Student: The site on this target, a DUF3224 domain-containing protein from Myxococcia, mixes aromatic side chains and charged groups on its strands with glycine-rich loop surface. How can a nanobody cover the greasy parts while satisfying the polar ones?

The target sequence is MKMDITMTYSFDGWDEKAIHEAEGELKMARAEVKKSYTGGFEGKGMLEYTMVYLKEGKASYTGLERMVGSIGDKQGSFVVRDIGIYEDAKAVGRFEILAESGTGDFVGIRGQGEYGLGESGGEYKITWKVAFVNS

The starting nanobody is DVQLVESGGGLVQAGGSLGLSCAASGTTARAWMVGWYRQAPGKQREMVATSIGELFAEYADSAKGRFTISRDNAKNTVYLQMNSLKPEDTAVYYCNYKFLVNKDEVADYWGQGTQVTVSS

The two are predicted to dock like this:
Amino acid sequence: MKMDITMTYSFDGWDEKAIHEAEGELKMARAEVKKSYTGGFEGKGMLEYTMVYLKEGKASYTGLERMVGSIGDKQGSFVVRDIGIYEDAKAVGRFEILAESGTGDFVGIRGQGEYGLGESGGEYKITWKVAFVNS
Amino acid sequence: DVQLVESGGGLVQAGGSLGLSCAASGTTARAWMVGWYRQAPGKQREMVATSIGELFAEYADSAKGRFTISRDNAKNTVYLQMNSLKPEDTAVYYCNYKFLVNKDEVADYWGQGTQVTVSS
Repeated sequence: MKMDITMTYSFDGWDEKAIHEAEGELKMARAEVKKSYTGGFEGKGMLEYTMVYLKEGKASYTGLERMVGSIGDKQGSFVVRDIGIYEDAKAVGRFEILAESGTGDFVGIRGQGEYGLGESGGEYKITWKVAFVNS
Repeated sequence: DVQLVESGGGLVQAGGSLGLSCAASGTTARAWMVGWYRQAPGKQREMVATSIGELFAEYADSAKGRFTISRDNAKNTVYLQMNSLKPEDTAVYYCNYKFLVNKDEVADYWGQGTQVTVSS
């Protein structure tokens, strides 16, 4: 079974701390981030970003997010890997549901998506290509 | 105990510019999210621009390319530079500061609002 789901999210918290910061060197930081999702996925996310600030207004980041919630009648949790670049007030990147990370009704969940490319509208709408795979 | 004071609003002709500021007092804590929202008569309050963490900013479609959010953490102040103003930008503008109380709790503060009126 394959489906596209579209969701929006908001931030519930962002706790950022420097990993490395020195004059003349690129700053690296870690952020613990909480999110709320509505739409095709309803639930919460707990995300850890690692970021490098490449120049004024630009950063590269990667993160792992544990998502807990529902897609329709299915409930459970899964982990998402997120990789992207922020520049000029726009994040462009991709994400992927880690295989074997699903619990509950999400056992066997797979998925991926991209964001930022071709985007207009200003709000973070994310469309995921989701599938359930068994052996 | 946190007090927010917006300033910089007023009357401006279409095509003009205004800079808003919002200073937070009564705390030395740094907000994890600061933003500008607006409410026109008879409408719901809507996000205009938000700044998250050290770098990230988000803008409503109506603001992209014309408005710029910035912050000065040393002064605990957030700014909104508004350029190429249009009559539809007329609204009361509110600043919003969000602080983490602990890992599970957010303290949310709003300014009193400042009127922006754009004449044609």

Tutor: It has to balance shape against chemistry, since burying a polar group without a partner costs energy. Computation, not measurement, supplies every structure here and every verdict on whether binding rises, falls or holds. Numbering runs sequentially along each chain, with no antibody scheme. All mutations are in the nanobody, and each trial is compared with the working design, the best so far.

Student: What happens with p.Phe56Ser, p.Leu100Thr and p.Lys103Ile?

Tutor: The variant is predicted to bind far worse, with no reliable pose. Originally, CDR2's Phe56 rests against target Trp14, Met51 and Tyr86. In CDR3, Leu100 touches target Asp15, and Lys103 makes a backbone hydrogen bond with target Lys34. Losing the aromatic ring is a plausible cause, but the mutations cannot be separated.

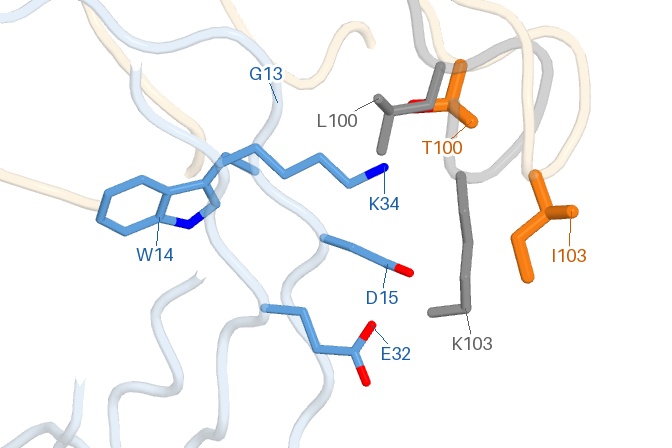
The mutations p.Lys103Ile and p.Leu100Thr, laid onto the earlier pose near target Trp14, Asp15, Glu32 and Lys34, with old side chains gray, new ones orange and target residues blue. Only one of the repeated predictions is pictured each time, with dashes for its possible hydrogen bonds; a bond that most other predictions lack is treated as absent in the text.

Student: And p.Leu55Trp with p.Phe56Ile?

Tutor: The modelled interaction gets much weaker, and the nanobody's placement is uncertain. Leu55 normally nestles among target Tyr53, Gly57, Lys58, Ala59 and Tyr86. Tryptophan may be too large there, or isoleucine may fill Phe56's place poorly.

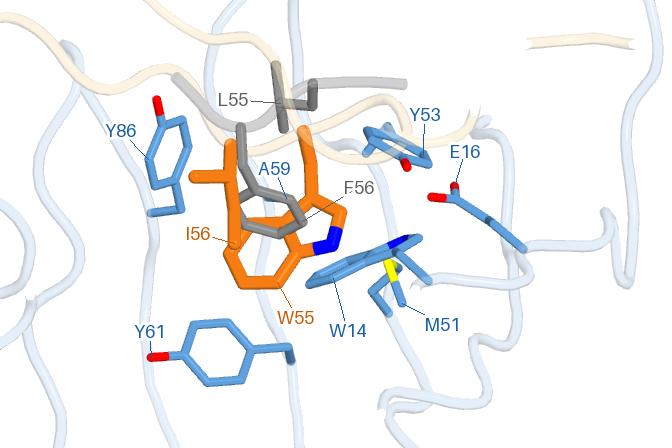
The mutations p.Leu55Trp and p.Phe56Ile near target Trp14, Met51, Tyr53 and Tyr86.

Student: What about p.Ala57Ile and p.Lys103Tyr?

Tutor: They are predicted to destabilize the complex severely, leaving no trustworthy pose. Ala57 in CDR2 and Lys103 make backbone hydrogen bonds with target Tyr86 and Lys34, respectively. Such bonds need no particular side chain, so added bulk or lost charge may be responsible.

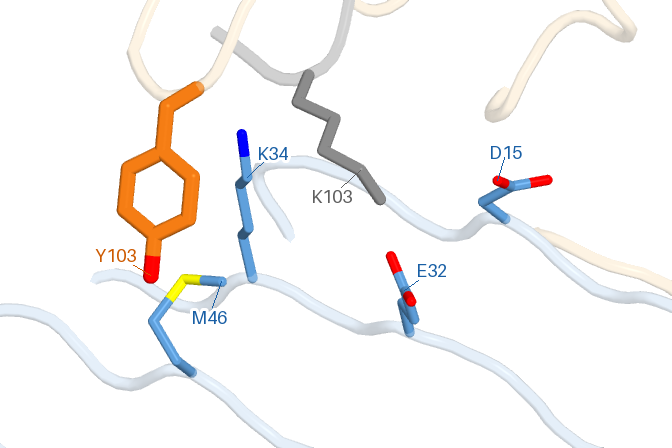
The mutation p.Lys103Tyr near target Asp15, Glu32 and Lys34.

Student: How do p.Leu55Ile and p.Ala57Val fare?

Tutor: This pair is predicted to bind better and becomes the working design. Ile55 keeps leucine's neighbours, while Val57 retains the backbone bond to target Tyr86 and reaches target Ala89. Both side chains branch at the beta carbon, which suits an extended backbone. That or the added packing could help, though neither mutation is tested alone.

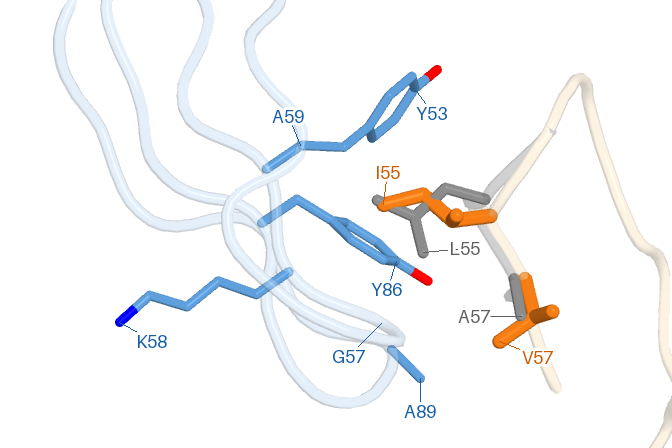
The mutations p.Leu55Ile and p.Ala57Val near target Tyr53, Ala59, Tyr86 and Ala89.

Student: What do p.Val57Ile and p.Leu100Lys do?

Tutor: They weaken the modelled interaction. Ile57 has the same partners as valine, Lys100 adds a salt bridge to target Asp15, and Phe56 gains contact with target Tyr53 and Ala59. However, the nanobody's Glu54 loses its backbone hydrogen bond with target Glu16. An exposed salt bridge competes with water and may not repay that loss.

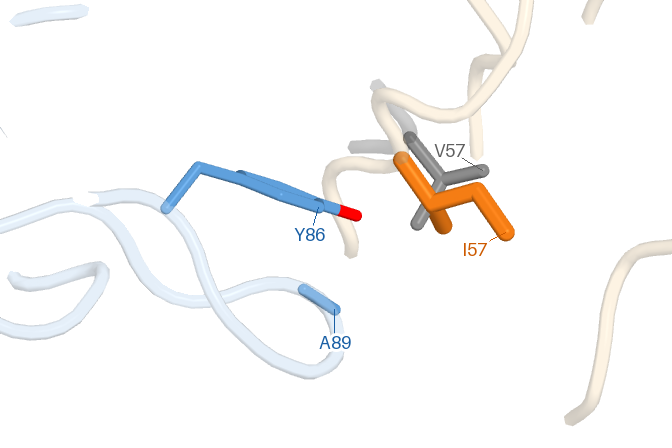
The mutation p.Val57Ile beside target Tyr86 and Ala89.

Student: And p.Glu58Met by itself?

Tutor: The modelled interaction gets much stronger, and Met58 joins the working design. Glutamate at this CDR2 position lies against target Tyr124; methionine keeps that contact and adds target Gly122. Framework Met47 also meets Gly122, and Phe56 reaches target Tyr53 and Ala59. A flexible, nonpolar chain probably settles against the ring and glycine loop without the cost of stripping water from a carboxylate.

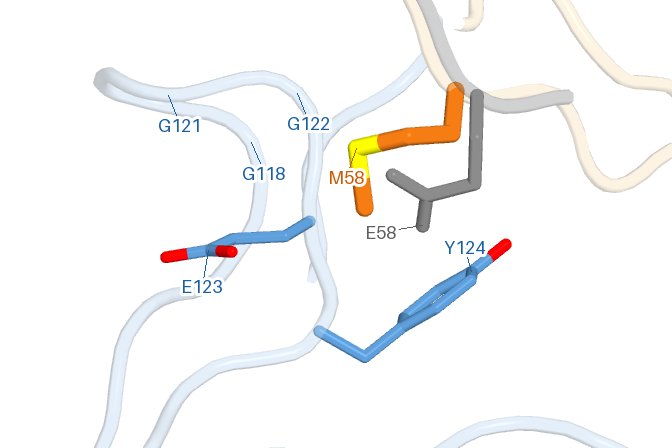
The mutation p.Glu58Met near target Gly118, Gly122 and Tyr124.

Student: What comes of p.Thr50Asn, p.Gly53Gln and p.Phe56Trp?

Tutor: Predicted binding is worse. Within CDR2, Asn50 loses threonine's faint touch on target Tyr124, while Gln53 presses on target Trp14 and Glu16. Trp56 adds contact with target Tyr61 and a hydrogen bond to target Tyr53. Yet Glu54 loses its backbone bond with Glu16, and Met47 leaves target Gly122. The extra bulk may displace the loop.

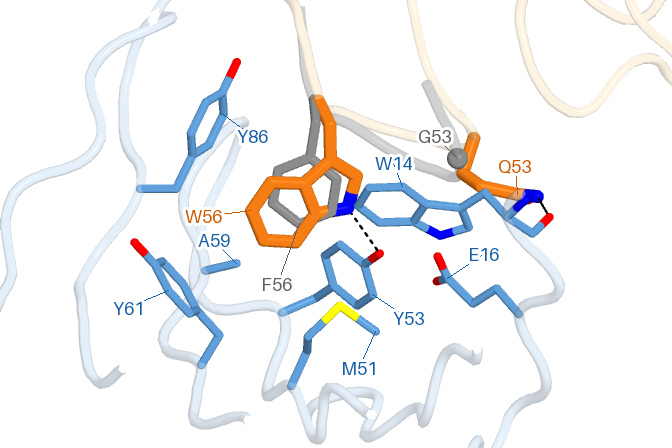
The mutations p.Phe56Trp and p.Gly53Gln near target Trp14, Glu16, Tyr53 and Tyr61.

Student: What about p.Ile52Leu, p.Glu54Thr and p.Val106Thr?

Tutor: Together they are predicted to stabilize the complex, and all are carried forward. In CDR2, Leu52 covers target Phe11 and Trp14 as isoleucine does. Thr54 gives up glutamate's salt bridge with target Lys27, but replaces a like-charge approach to target Glu16 with a further hydrogen bond. In CDR3, Thr106 bonds to the backbone of target Asp12, which valine only grazes. Either new hydroxyl could contribute, as could leucine's shape.

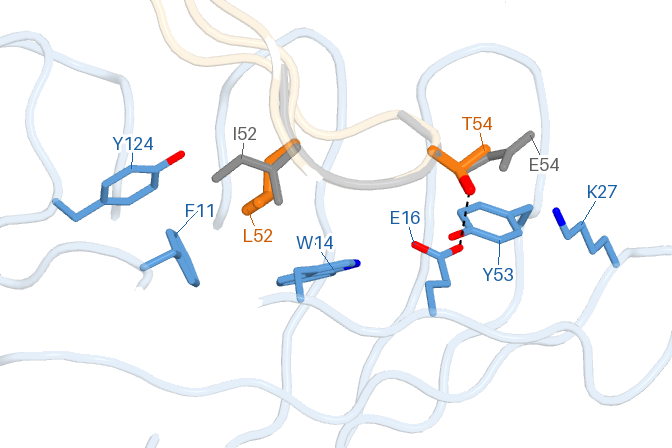
The mutations p.Glu54Thr and p.Ile52Leu near target Phe11, Trp14, Glu16 and Lys27.

Student: How about p.Thr54Pro with p.Phe56Ser?

Tutor: The modelled interaction becomes far weaker, and no dependable pose emerges. Proline lacks both the hydroxyl and the backbone NH that threonine can offer target Glu16. Serine removes the ring seated among target Trp14, Met51, Tyr53, Ala59 and Tyr86. Either loss might suffice.

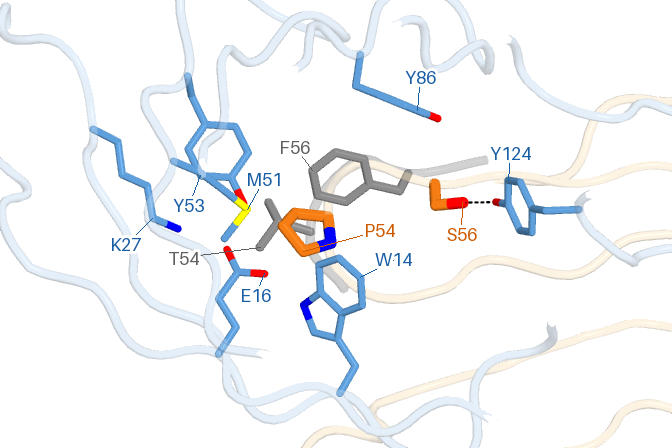
The mutations p.Phe56Ser and p.Thr54Pro near target Trp14, Glu16, Met51 and Tyr86.

Student: And p.Gly53Ser alone?

Tutor: It is predicted to bind far worse. Glycine only brushes target Trp14 and Glu16. Serine packs against Trp14, but neighbouring Thr54 loses its hydrogen bonds to Glu16 and its contact with target Tyr53. The loop probably needs glycine's small size or unusual backbone freedom to position its neighbour.

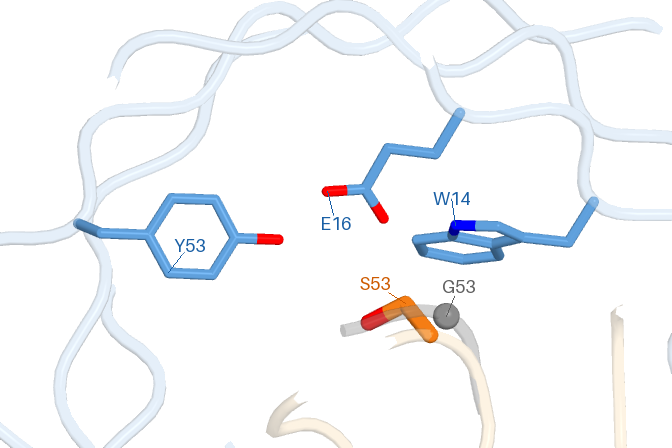
The mutation p.Gly53Ser near target Trp14, Glu16 and Tyr53.

Student: What follows from p.Tyr59Trp, p.Asp104Tyr and p.Thr106Val?

Tutor: A large drop in predicted binding. Trp59 in CDR2 touches target Ala89 just as tyrosine does. In CDR3, Tyr104 forfeits aspartate's salt bridge with target Lys34, and Val106 cannot bond to the backbone of target Asp12. Framework Lys64 also loses a hydrogen bond to target Gly118, and Phe56 leaves target Ala59. The lost polar pairings are likely contributors.

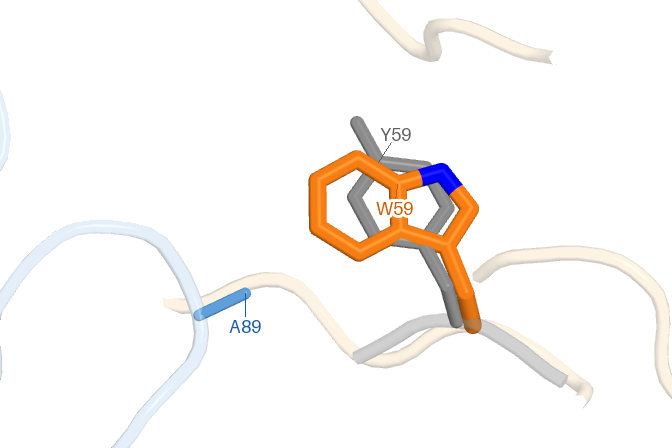
The mutation p.Tyr59Trp beside target Ala89.

Student: What does the reversion p.Thr54Glu do?

Tutor: The modelled interaction stays about the same, and the working design keeps threonine. Glutamate loses the hydrogen bonds to target Glu16 and brings like charges together, but regains the salt bridge with target Lys27. These effects may cancel, suggesting that the earlier gain owes more to Leu52 or Thr106.

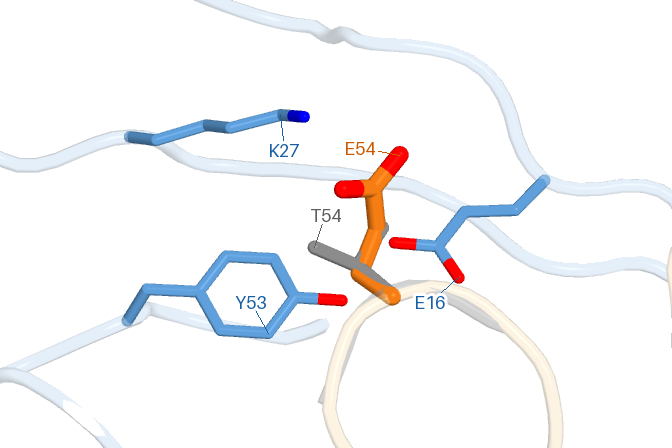
The mutation p.Thr54Glu near target Glu16, Lys27 and Tyr53.

Student: And p.Leu52Phe, p.Leu100Arg and p.Thr106Asn?

Tutor: These are predicted to destabilize the complex. Phe52 still covers target Phe11 and Trp14, and Asn106 preserves the bond to target Asp12. Arg100, however, abandons leucine's contact with target Asp15 and sits near the positive charge of target Lys34. Repulsion is one possible cause; another is altered packing, since Ile55 loses target Ala59.

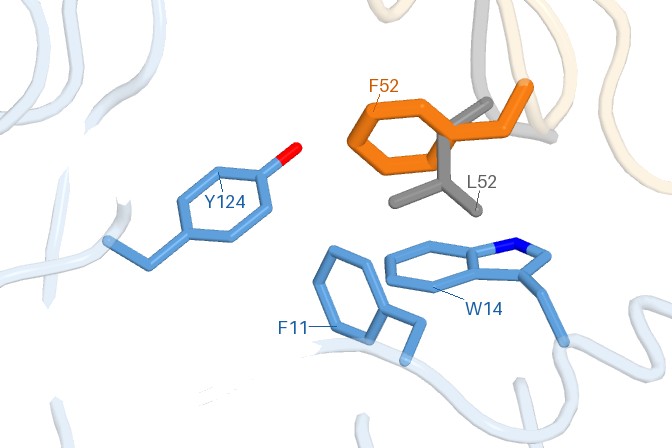
The mutation p.Leu52Phe near target Phe11, Trp14 and Tyr124.

Student: What about p.Lys103Arg?

Tutor: Predicted binding is essentially unchanged, and lysine stays. Both residues form a salt bridge with target Glu32 and a backbone hydrogen bond with target Lys34, so either long, positive side chain seems to serve.

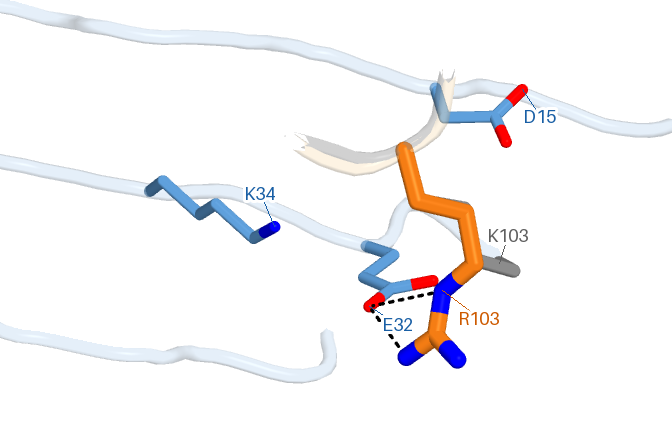
The mutation p.Lys103Arg near target Asp15, Glu32 and Lys34.

Student: How do p.Thr54Glu, p.Val57Thr and p.Met58Gly fare?

Tutor: The variant is predicted to bind much worse. Glu54 again pairs with target Lys27, and Thr57 adds a hydrogen bond to target Tyr86. Gly58 loses methionine's packing on target Gly118, Gly122 and Tyr124, while Ile55 and framework Asp61 lose bonds to target Tyr86 and Gly121, respectively. Since Glu54 alone is neutral, suspicion falls on the others, especially the removal of methionine.

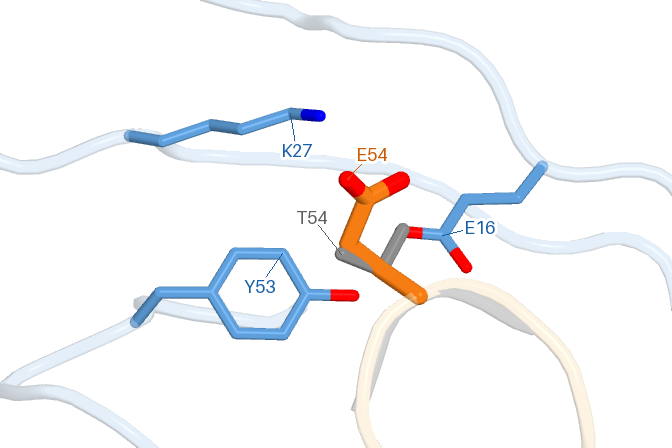
The mutation p.Thr54Glu near target Glu16, Lys27 and Tyr53.

Student: And p.Phe56Gln, p.Val57Met and p.Leu100Ala?

Tutor: Here the modelled interaction weakens greatly. Gln56 still touches target Trp14 and Tyr86 but loses target Met51, Tyr53 and Ala59. Met57 keeps the backbone bond to Tyr86 and touches target Ala89, while Ala100 falls short of target Asp15. A polar amide probably fills the aromatic pocket poorly, though the other mutations may share the blame.

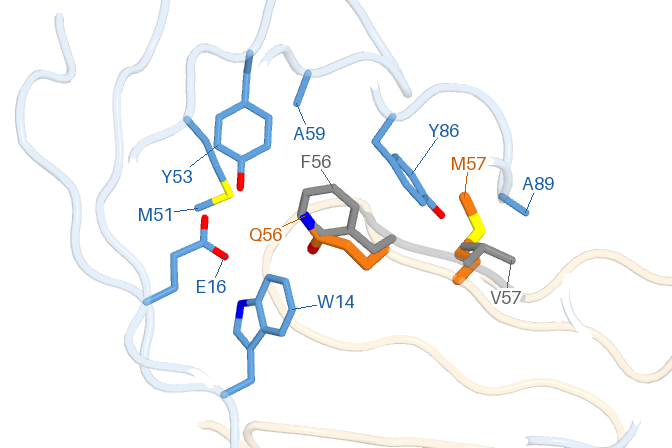
The mutations p.Phe56Gln and p.Val57Met near target Trp14, Met51, Tyr86 and Ala89.

Student: What happens with p.Leu100His?

Tutor: It is predicted to bind about equally well, so leucine remains. Histidine trades contact with target Asp15 for packing on target Gly13 and a hydrogen bond to the backbone of target Trp14. The exchange appears even.

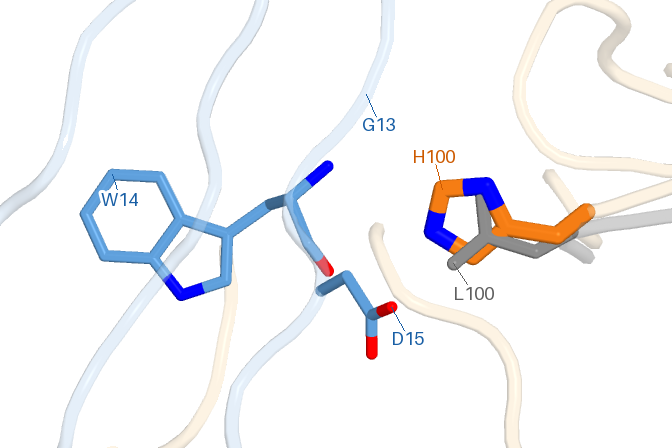
The mutation p.Leu100His near target Gly13, Trp14 and Asp15.

Student: And p.Gly53Tyr with p.Asp104Ser?

Tutor: They are predicted to destabilize the complex considerably. The new tyrosine lies against target Trp14 and Glu16 and bonds to the latter's backbone. But Thr54 loses its hold on target Glu16 and Tyr53, just as with serine at 53. Ser104 also gives up the salt bridge to target Lys34, so both mutations may cost something.

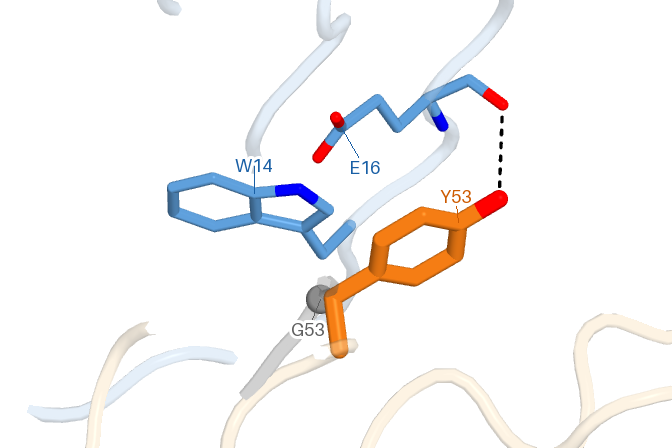
The mutation p.Gly53Tyr beside target Trp14 and Glu16.

Student: Which design comes out best overall?

Tutor: The one carrying p.Ile52Leu, p.Glu54Thr, p.Leu55Ile, p.Ala57Val, p.Glu58Met and p.Val106Thr. It is predicted to bind far better than the start, with a confidently modelled interface.

Its sequence is DVQLVESGGGLVQAGGSLGLSCAASGTTARAWMVGWYRQAPGKQREMVATSLGTIFVMYADSAKGRFTISRDNAKNTVYLQMNSLKPEDTAVYYCNYKFLVNKDETADYWGQGTQVTVSS

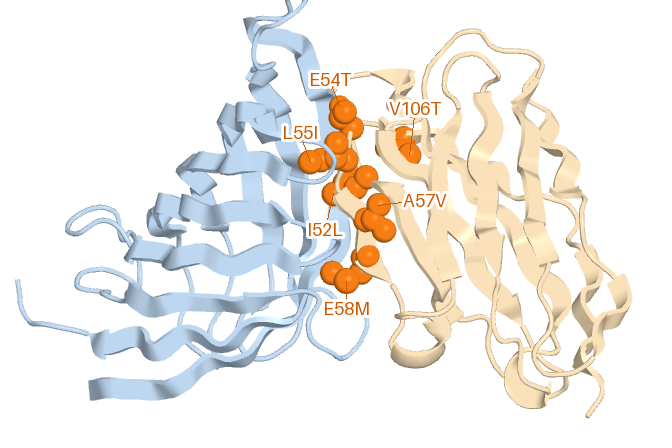
The whole final complex, with the target pale blue, the nanobody pale orange and side chains that differ from the start as orange spheres.

Student: So what does this target want from a binder?

Tutor: The predictions favor a nonpolar core built mainly from CDR2. Leu52, together with CDR1's unvaried Trp32, covers target Phe11 and Trp14. Ile55 and Phe56 fit around target Tyr53 and Tyr86, and compact Val57 holds a backbone bond to Tyr86. The clearest single gain comes from uncharged Met58 against the target's glycine loop and Tyr124.

Around that core, they favor matched polar partners: lysine or arginine at 103 for target Glu32, aspartate at 104 for target Lys34, and a hydrogen-bonding side chain at 106 for the backbone of target Asp12. Framework Asp61 and Lys64 bond to the glycine loop's backbone. Position 54 accepts threonine or glutamate, and 100 accepts leucine or histidine.

They disfavor replacing Gly53, where even serine is costly. Variants that replace Phe56 or Asp104, strip away Met58, or put a positive charge at 100 also fare worse, though always with other mutations present. Above all, the predictions favor keeping the loop's existing fit over adding contacts that disturb it.